Side-chain replacements in a minibinder against a LytTR domain

The binder covers an exposed strand, neighboring loops and a hydrophobic patch on a LytTR family DNA-binding domain-containing protein from Enterococcus cecorum. Its third strand pairs with the target's strand, and its second helix lies across the patch. All structures and binding changes are computed rather than measured, reflecting how each variant's predicted interface is rated.

Target: MKIPLKNLRYIESNGMHKIRFVGPNLQYEFYLPLNQVEVLHEGLLRIHRSFIVNKHAVKDVSRGKRIVQLKDNTLLPLSRTYFSKVIDDLEKVCQ

Starting binder: GPTINDIKKLLAKFIKAVKAEKAKVKITYDEGKEAIRIDVEVTVGGKILPFTLYIFKASTAPLTEDDMELLEEVLNFLTVIIDHIQ

Here is the predicted structure of the unmutated complex.
């Protein structure tokens, strides 16, 4: 799938079956579980039960603080369940 | 420059692309968020799929070509999402 996500930073769930796609100038909401969205594009990475990030929006990952820092300096939680997969996937993208 | 009518044209293109059986569109300005709010409901494969988009922009600020590019990119991605869940 070749859909460009250049303006998407992350996707969050509000726990009410509604997810919000967050970008710098545009946001949108749709009723869909995160697990159905995370498989739609290789650039999407589940980091928390409530968050998917765009890998290309990631600036850094802090293992000690259990956070993902985005290029706009947004901090998102990194859960233990996803830690190993997140680190492996981001090593392939982030230098 | 781009107008609300151009947003409607993009939405009409999207509605056709997802092969919606029915569609409802409402465009308003949300003063609290300082955003153009676009409420869309498409019926596809017998299922009603609602979504809301916000374009963050002051009510006096003009729409730009960059705004239209972003909106089109999002609608293309939503087409993929809708195709995937069918």
């Amino acid at each position: 799938m070749k859909i460009p996500l250049k303006n998407l930073r992350y996707i969050e769930s509000n726990g009410m079956h509604k997810i919000r796609f967050v970008g710098p100038n545009l946001q949108y909401e749709f009723y869909l579980p995160l697990n159905q969205v995370e498989v739609l594009h290789e650039g999407l990475l589940r980091i928390h039960r409530s968050f998917i990030v765009n890998k290309h929006a990631v600036k850094d990952v802090s293992r000690g603080k259990r956070i993902v820092q985005l290029k706009d300096n947004t901090l998102l939680p990194l859960s233990r369940t996803y830690f190993s997969k997140v680190i492996d996937d981001l090593e392939k993208v982030c230098q | 420059g781009p107008t609300i009518n151009d947003i409607k044209k993009l939405l009409a293109k999207f509605i056709k692309a997802v092969k919606a059986e029915k569609a409802k569109v409402k465009i308003t300005y949300d003063e609290g968020k300082e955003a153009i709010r676009i409420d869309v409901e498409v019926t596809v494969g017998g299922k009603i799929l609602p979504f809301t988009l916000y374009i963050f922009k002051a009510s006096t600020a003009p729409l730009t070509e960059d705004d239209m590019e972003l909106l089109e990119e999002v609608l293309n991605f939503l087409t993929v999402i809708i195709d995937h869940i069918q």

Each trial alters the template, meaning the best binder so far. Replaced residues always belong to the binder.

Trial 1. Thr52 pairs its backbone with target Glu29, while Phe77 rests against target Ile3, Leu5 and Phe21. What does T52R+F77M do?

Result: The pair is computed to be unfavorable, with no reliable binding pose. Losing the aromatic ring may matter, but neither replacement is tested alone.

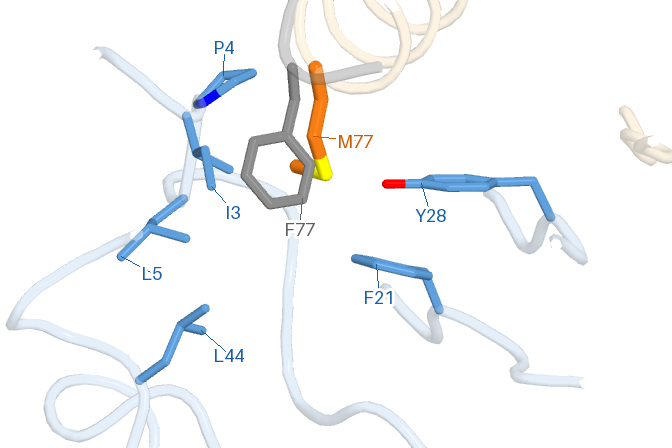
F77M near target Ile3, Leu5 and Phe21, with the old side chain gray, the new one orange and target residues blue. Each close-up shows one of several predicted models, with close polar atoms joined by dashes; the text follows the consensus of the predictions, so the two can differ.

Trial 2. Ile55 grazes target Asn25 and Leu26, and helix residue Leu78 meets target Tyr28. How does I55Q+L78W fare?

Result: A far weaker binder is expected, and its placement is uncertain. Tryptophan may be too bulky where the helix meets the target's strand.

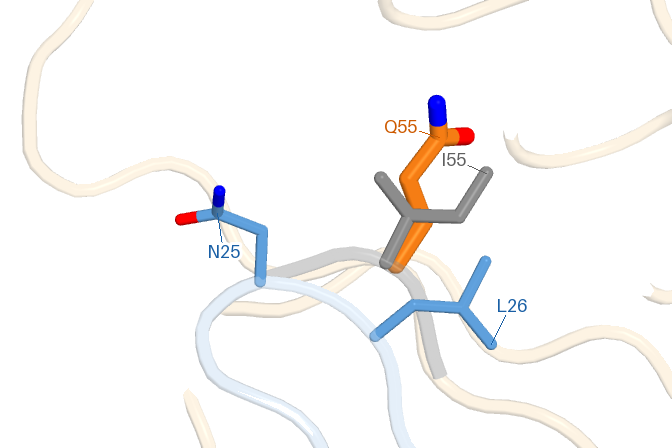
I55Q, overlaid on the template's pose, beside target Asn25 and Leu26.

Trial 3. Glu73 touches target Pro4 and hydrogen-bonds to target Asn7, one helical turn from Phe77. What follows from E73M+F77W?

Result: Predicted binding is about unchanged. Met73 keeps the proline contact without the hydrogen bond, and Trp77 trades target Phe21 for Leu40, His41 and Leu44. The patch apparently accommodates a larger ring.

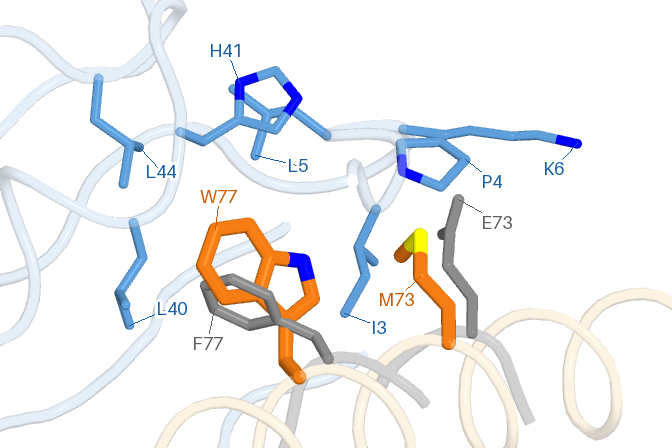
E73M+F77W among target Ile3, Pro4, Leu5, Leu40, His41 and Leu44.

Trial 4. Phe51 leans on target Phe30, and Tyr54 pairs its backbone with target Gln27. What is the effect of F51A+Y54G?

Result: This variant is expected to bind more weakly and has no dependable pose. Alanine offers less packing surface, and flexible glycine may loosen the strand.

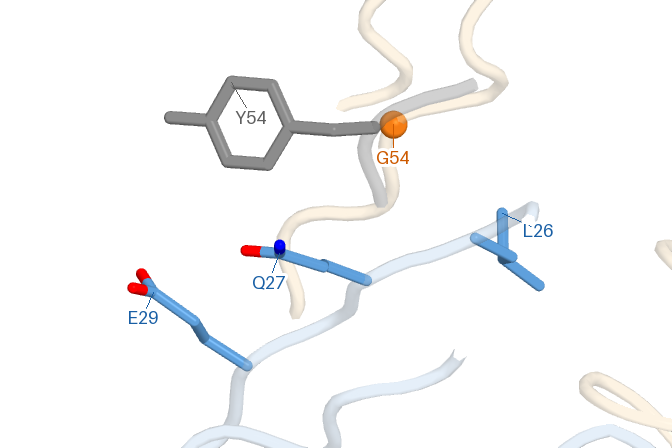
Y54G beside target Leu26, Gln27 and Glu29.

Trial 5. Thr52 lies opposite target Glu29, and Asn76 only brushes target Ile3. How does T52I+N76A compare?

Result: The change is computed to be neutral. Ile52 retains the backbone pairing, which probably needs no particular side chain, and Ala76 stays peripheral. Binder Glu73 gains a salt bridge to target Lys6 without evident benefit.

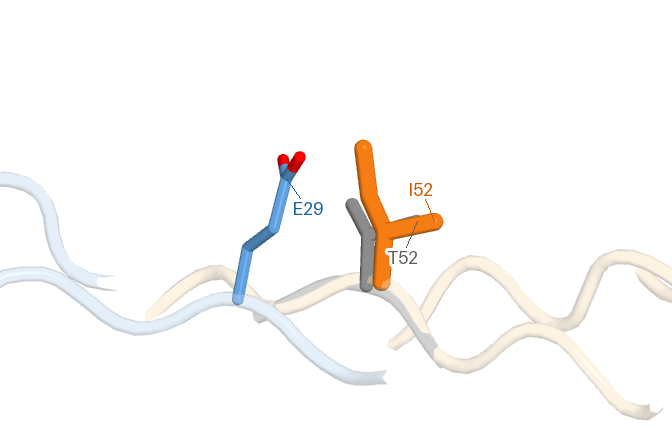
T52I opposite target Glu29.

Trial 6. Glu73 and Phe77 together contact the target's N-terminal loop. What happens with E73W+F77I?

Result: Weaker binding is predicted, with no trustworthy pose. Removing both a hydrogen-bonding group and an aromatic ring plausibly loosens the helix's hold.

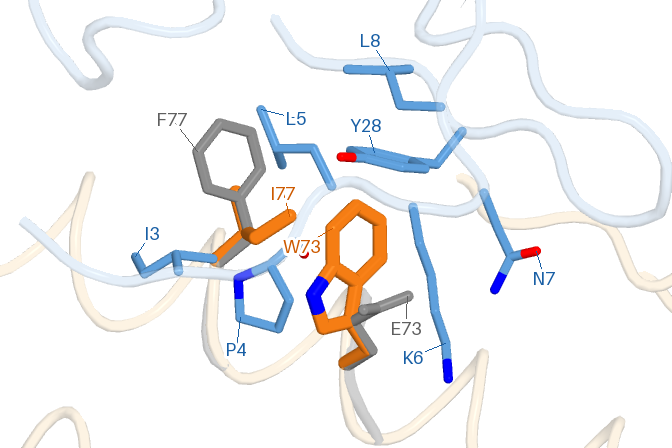
E73W+F77I, overlaid on the template's pose, near target Ile3 through Leu8 and Tyr28.

Trial 7. Next to the lightly engaged Ile55, Phe56 covers target Asn25, Leu26 and Gln27 and bonds to the Asn25 backbone. What does I55H+F56H do?

Result: Expected binding stays about level. His55 has no lasting contact, and His56 merely skims target Gln27. The contacts do not explain why these losses cost so little.

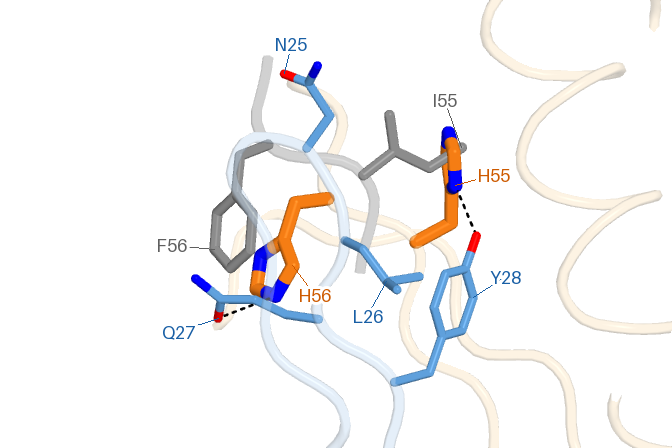
I55H+F56H along target Asn25 through Tyr28.

Trial 8. Strand residue Ile55 and helix residue Leu71 both lightly touch target Leu26. How does I55M+L71R fare?

Result: The combination is computed to be unfavorable, leaving the pose unresolved. Arginine's charge may suit this nonpolar spot poorly.

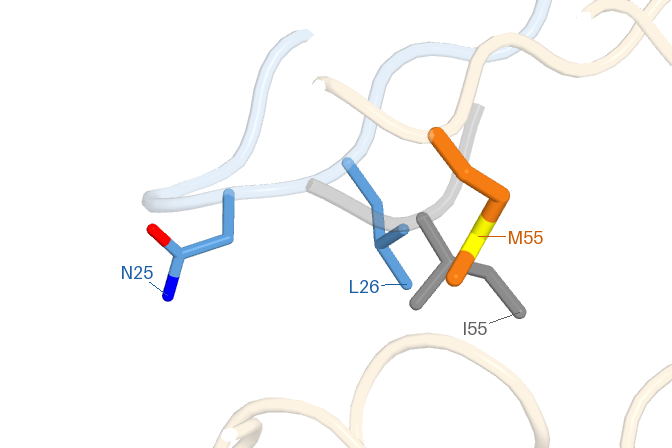
I55M near target Asn25 and Leu26.

Trial 9. Thr52 pairs with target Glu29, and Glu73 bonds to target Asn7. What comes of T52N+E73Q?

Result: Little difference in binding is predicted. Asn52 adds packing and a hydrogen bond to target Glu29, while Gln73 loses the bond to target Asn7. Gain and loss may cancel.

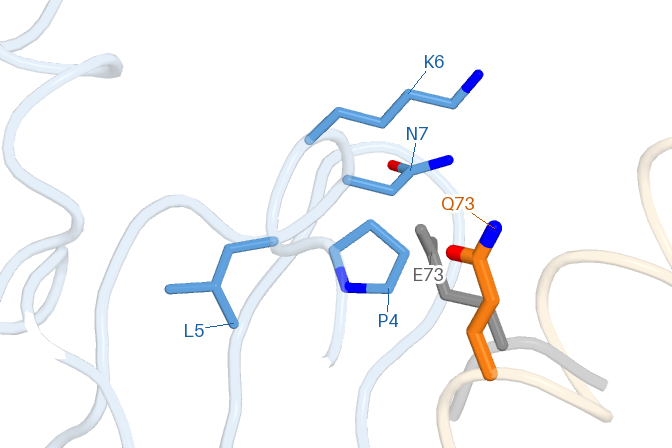
E73Q beside target Pro4 through Asn7.

Trial 10. Leu49 contacts target Phe30, and Phe77 sits on the hydrophobic patch. What is the effect of L49A+F77P?

Result: A weaker binder is expected, without a convincing pose. Both side chains shrink, and proline, lacking a backbone NH, probably disrupts the helix.

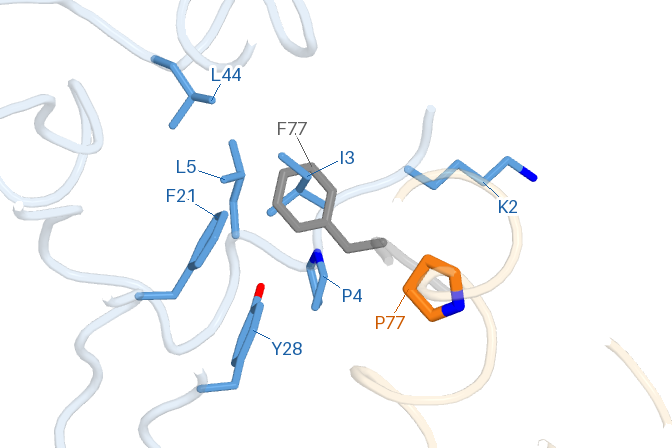
F77P near target Ile3, Leu5, Phe21 and Tyr28.

Trial 11. Phe77 and Val80 both touch target Ile3, with Val80 also reaching target Met1. How does F77V+V80R compare?

Result: The pair is computed to be unfavorable, and no clear pose emerges. Valine may underfill the patch, while arginine brings charge to a nonpolar contact.

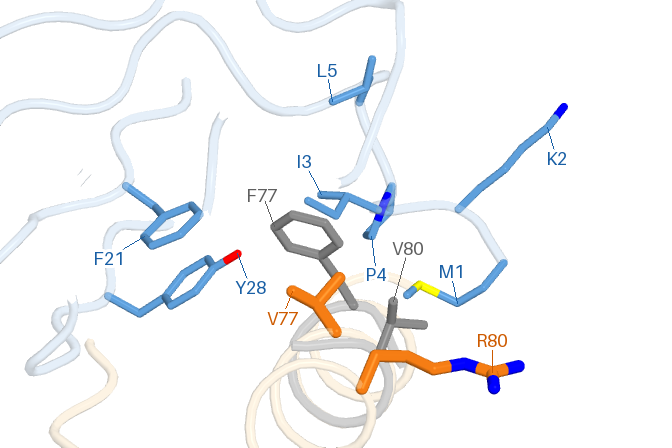
F77V+V80R near target Met1, Ile3, Leu5 and Phe21.

Trial 12. Strand residues Leu49 and Phe51 both press against target Phe30. What happens with L49H+F51I?

Result: This is expected to be a far stronger binder, and it becomes the template. Ile51 stays on target Phe30, His49 only grazes it, and binder Leu78 now reaches it too, although some other helix contacts lapse. A smaller, strand-favoring isoleucine may let the helix settle closer, but either replacement could be responsible.

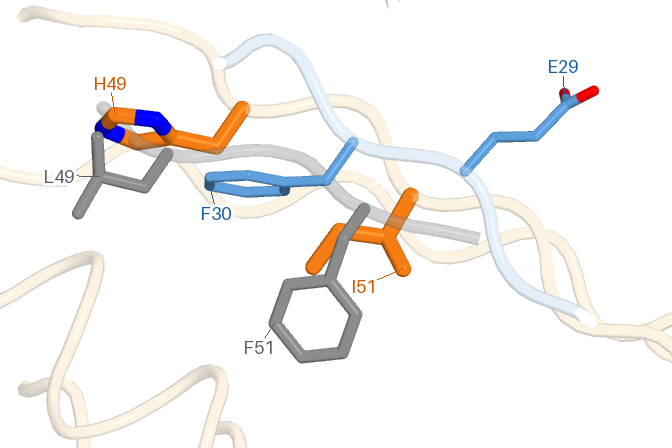
L49H+F51I beside target Glu29 and Phe30.

Trial 13. Phe77 now contacts target Met1, Ile3, Pro4, Phe21, Tyr28 and Leu40, and Val80 touches target Met1. What does F77Y+V80L do?

Result: The change is computed to be strongly unfavorable. Tyr77 covers a narrower area, target Ile3, Leu5 and Phe21, and Leu80 meets target Ile3. Tyrosine's hydroxyl may be costly to bury, though the larger Leu80 could also shift the helix.

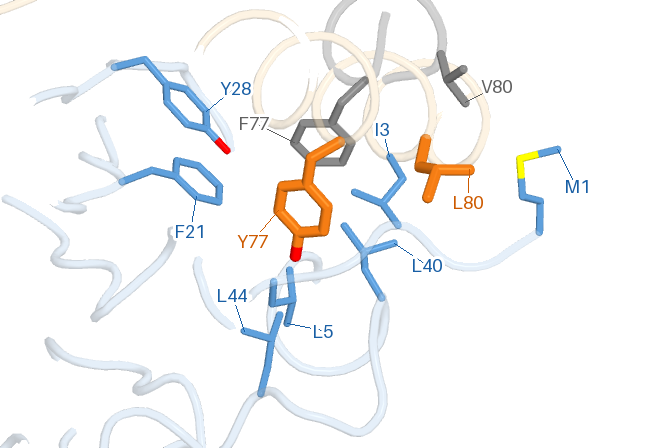
F77Y+V80L among target Met1, Ile3, Leu5 and Phe21.

Trial 14. Pro50 rests on target Tyr31, and Leu53 on target Tyr28. How does P50A+L53M fare?

Result: Binding is predicted to weaken. Met53 keeps its contact, but Ala50 scarcely reaches target Tyr31, suggesting that proline's ring packs usefully against the aromatic face.

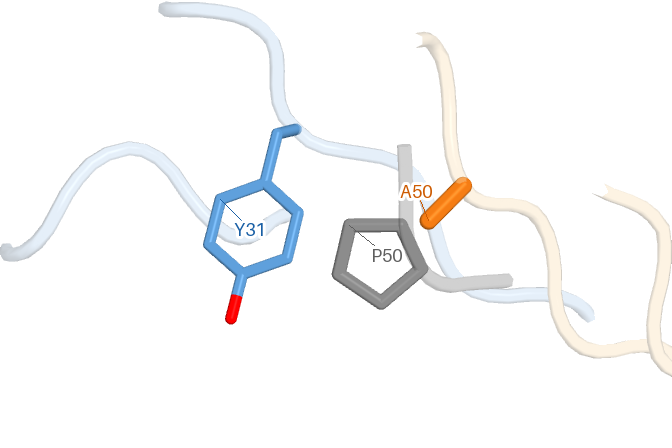
P50A beside target Tyr31.

Trial 15. Leu53 meets target Tyr28, while Phe56 spans target Asn25 through Gln27. What follows from L53S+F56Y?

Result: A much weaker binder is expected. Tyr56 keeps the old contacts and adds a hydrogen bond to target Gln27, but Ser53 hardly touches target Tyr28, and binder Phe77 leaves that ring. Lost hydrophobic packing is the likely cause.

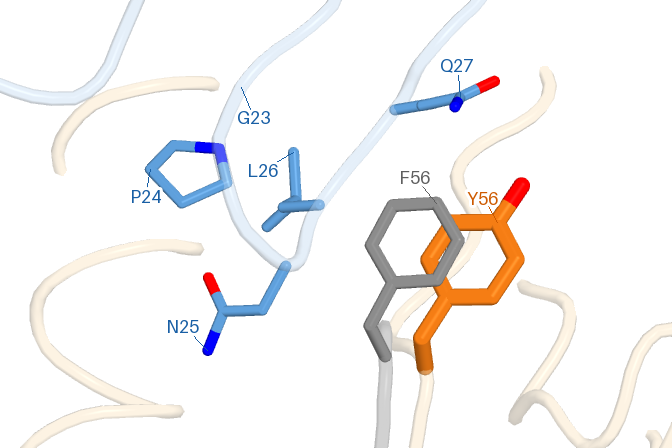
F56Y along target Gly23 through Gln27.

Trial 16. Tyr54 shares a backbone hydrogen bond with target Gln27, and Ile55 brushes target Asn25 and Leu26. What comes of Y54L+I55K?

Result: The pair is computed to be highly unfavorable, with no reliable placement. Tyrosine and isoleucine both favor strands, so replacing them may destabilize the pairing.

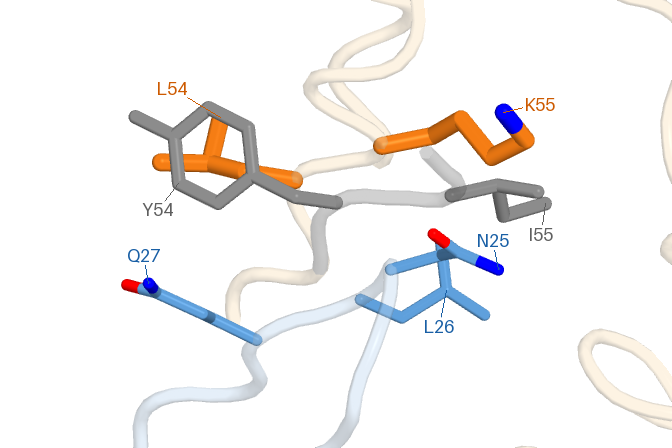
Y54L+I55K opposite target Asn25, Leu26 and Gln27.

Trial 17. Phe77 spreads across the hydrophobic patch, and Ile82 touches target Phe30. How does F77I+I82F compare?

Result: Far weaker binding is predicted. Ile77 reaches only target Ile3 and Pro4, and Phe82 makes no consistent contact. Poorer packing at either position could contribute.

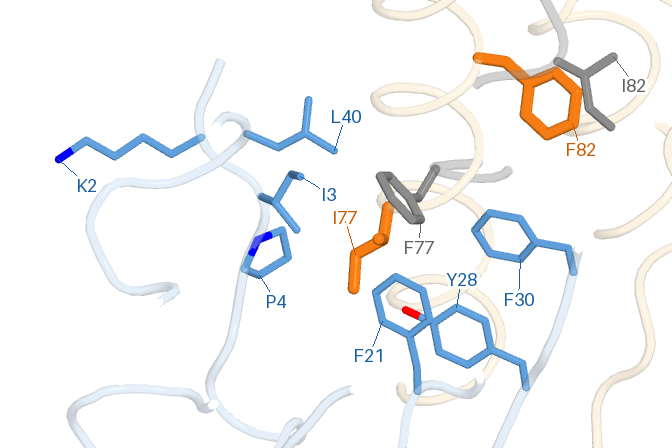
F77I+I82F near target Ile3, Pro4, Phe21 and Phe30.

Trial 18. In the helix, Glu69 has no stable target contact, while Leu70 touches target Asn7 and Leu26. What does E69D+L70E do?

Result: The change is computed to be strongly favorable and is carried into the template. Glu70 lies against target Asn7 and the Gly23 to Leu26 turn, hydrogen-bonding to the backbone of Asn25 and Leu26 and to the Asn25 side chain. Asp69 only skims target Asn7. The Glu70 carboxylate probably satisfies donors that leucine cannot, though its effect is not isolated.

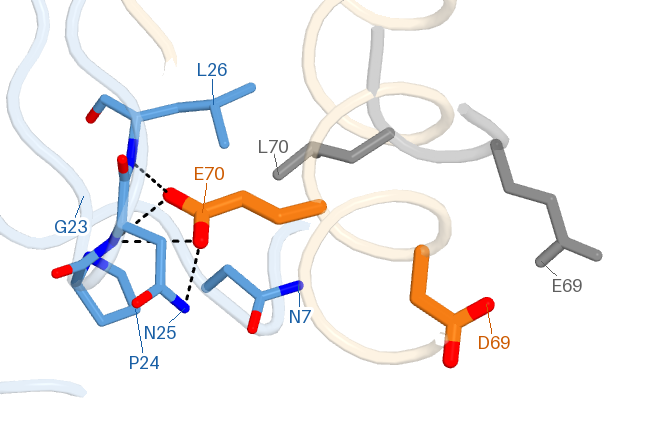
E69D+L70E beside target Asn7 and Gly23 through Leu26.

Trial 19. Phe77 now nestles among target Leu5, Phe21, Val37, Leu40, His41 and Leu44, with Ile82 still on target Phe30. What happens with F77I+I82L?

Result: The variant is expected to be a far weaker binder. Leu82 keeps its contact, but Ile77 retains only target Leu5, and binder Glu70 loses its bond to the target's Asn25 side chain. Isoleucine seems too short for this pocket.

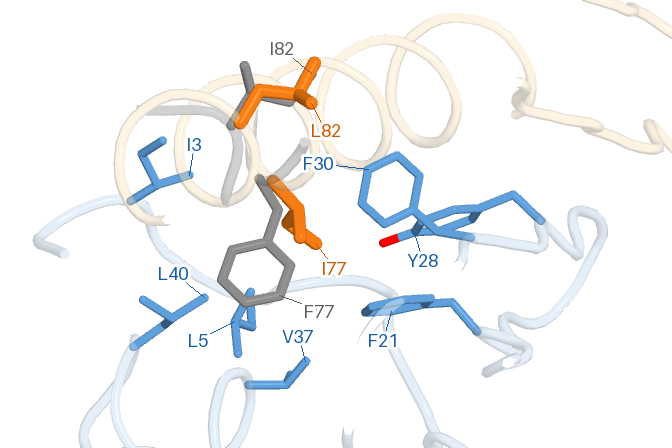
F77I+I82L among target Leu5, Phe21, Phe30, Val37 and Leu40.

The best design overall carries L49H+F51I+E69D+L70E. Its interface is confidently modelled, and it is expected to bind far more strongly than the start.

Final binder: GPTINDIKKLLAKFIKAVKAEKAKVKITYDEGKEAIRIDVEVTVGGKIHPITLYIFKASTAPLTEDDMDELEEVLNFLTVIIDHIQ

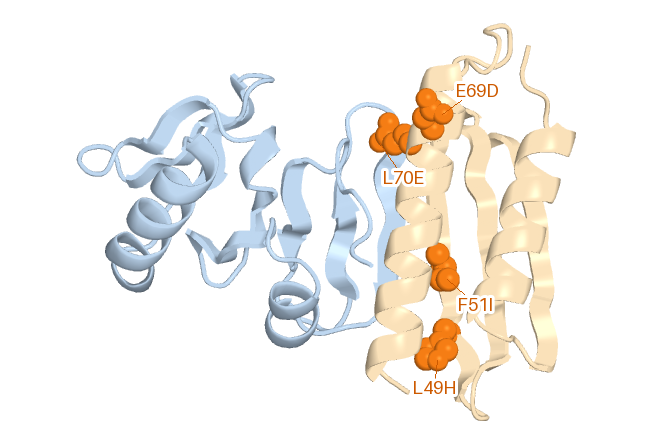
The final complex, with the target pale blue, the binder pale orange and side chains that differ from the start as orange spheres.

The predictions favor a binder strand whose positions 52, 54 and 56 pair with the backbone of target Glu29, Gln27 and Asn25. Side chains at 52 and 56 have some latitude. Binder Pro50 and Leu53 are best kept against target Tyr31 and Tyr28, with Tyr54 retained and the His49 and Ile51 combination beside target Phe30.

On the binder's helix, they favor glutamate at 70, accompanied by Asp69, to bond with the target's turn, and a large, nonpolar aromatic at 77, where phenylalanine serves and tryptophan appears tolerated. Aliphatic residues at 78, 81 and 82 complete the packing. Judging from paired replacements, the things to avoid are nonaromatic residues or tyrosine at 77, extra bulk at 78 or 82, arginine at 71 or 80, and very small side chains along the pairing strand.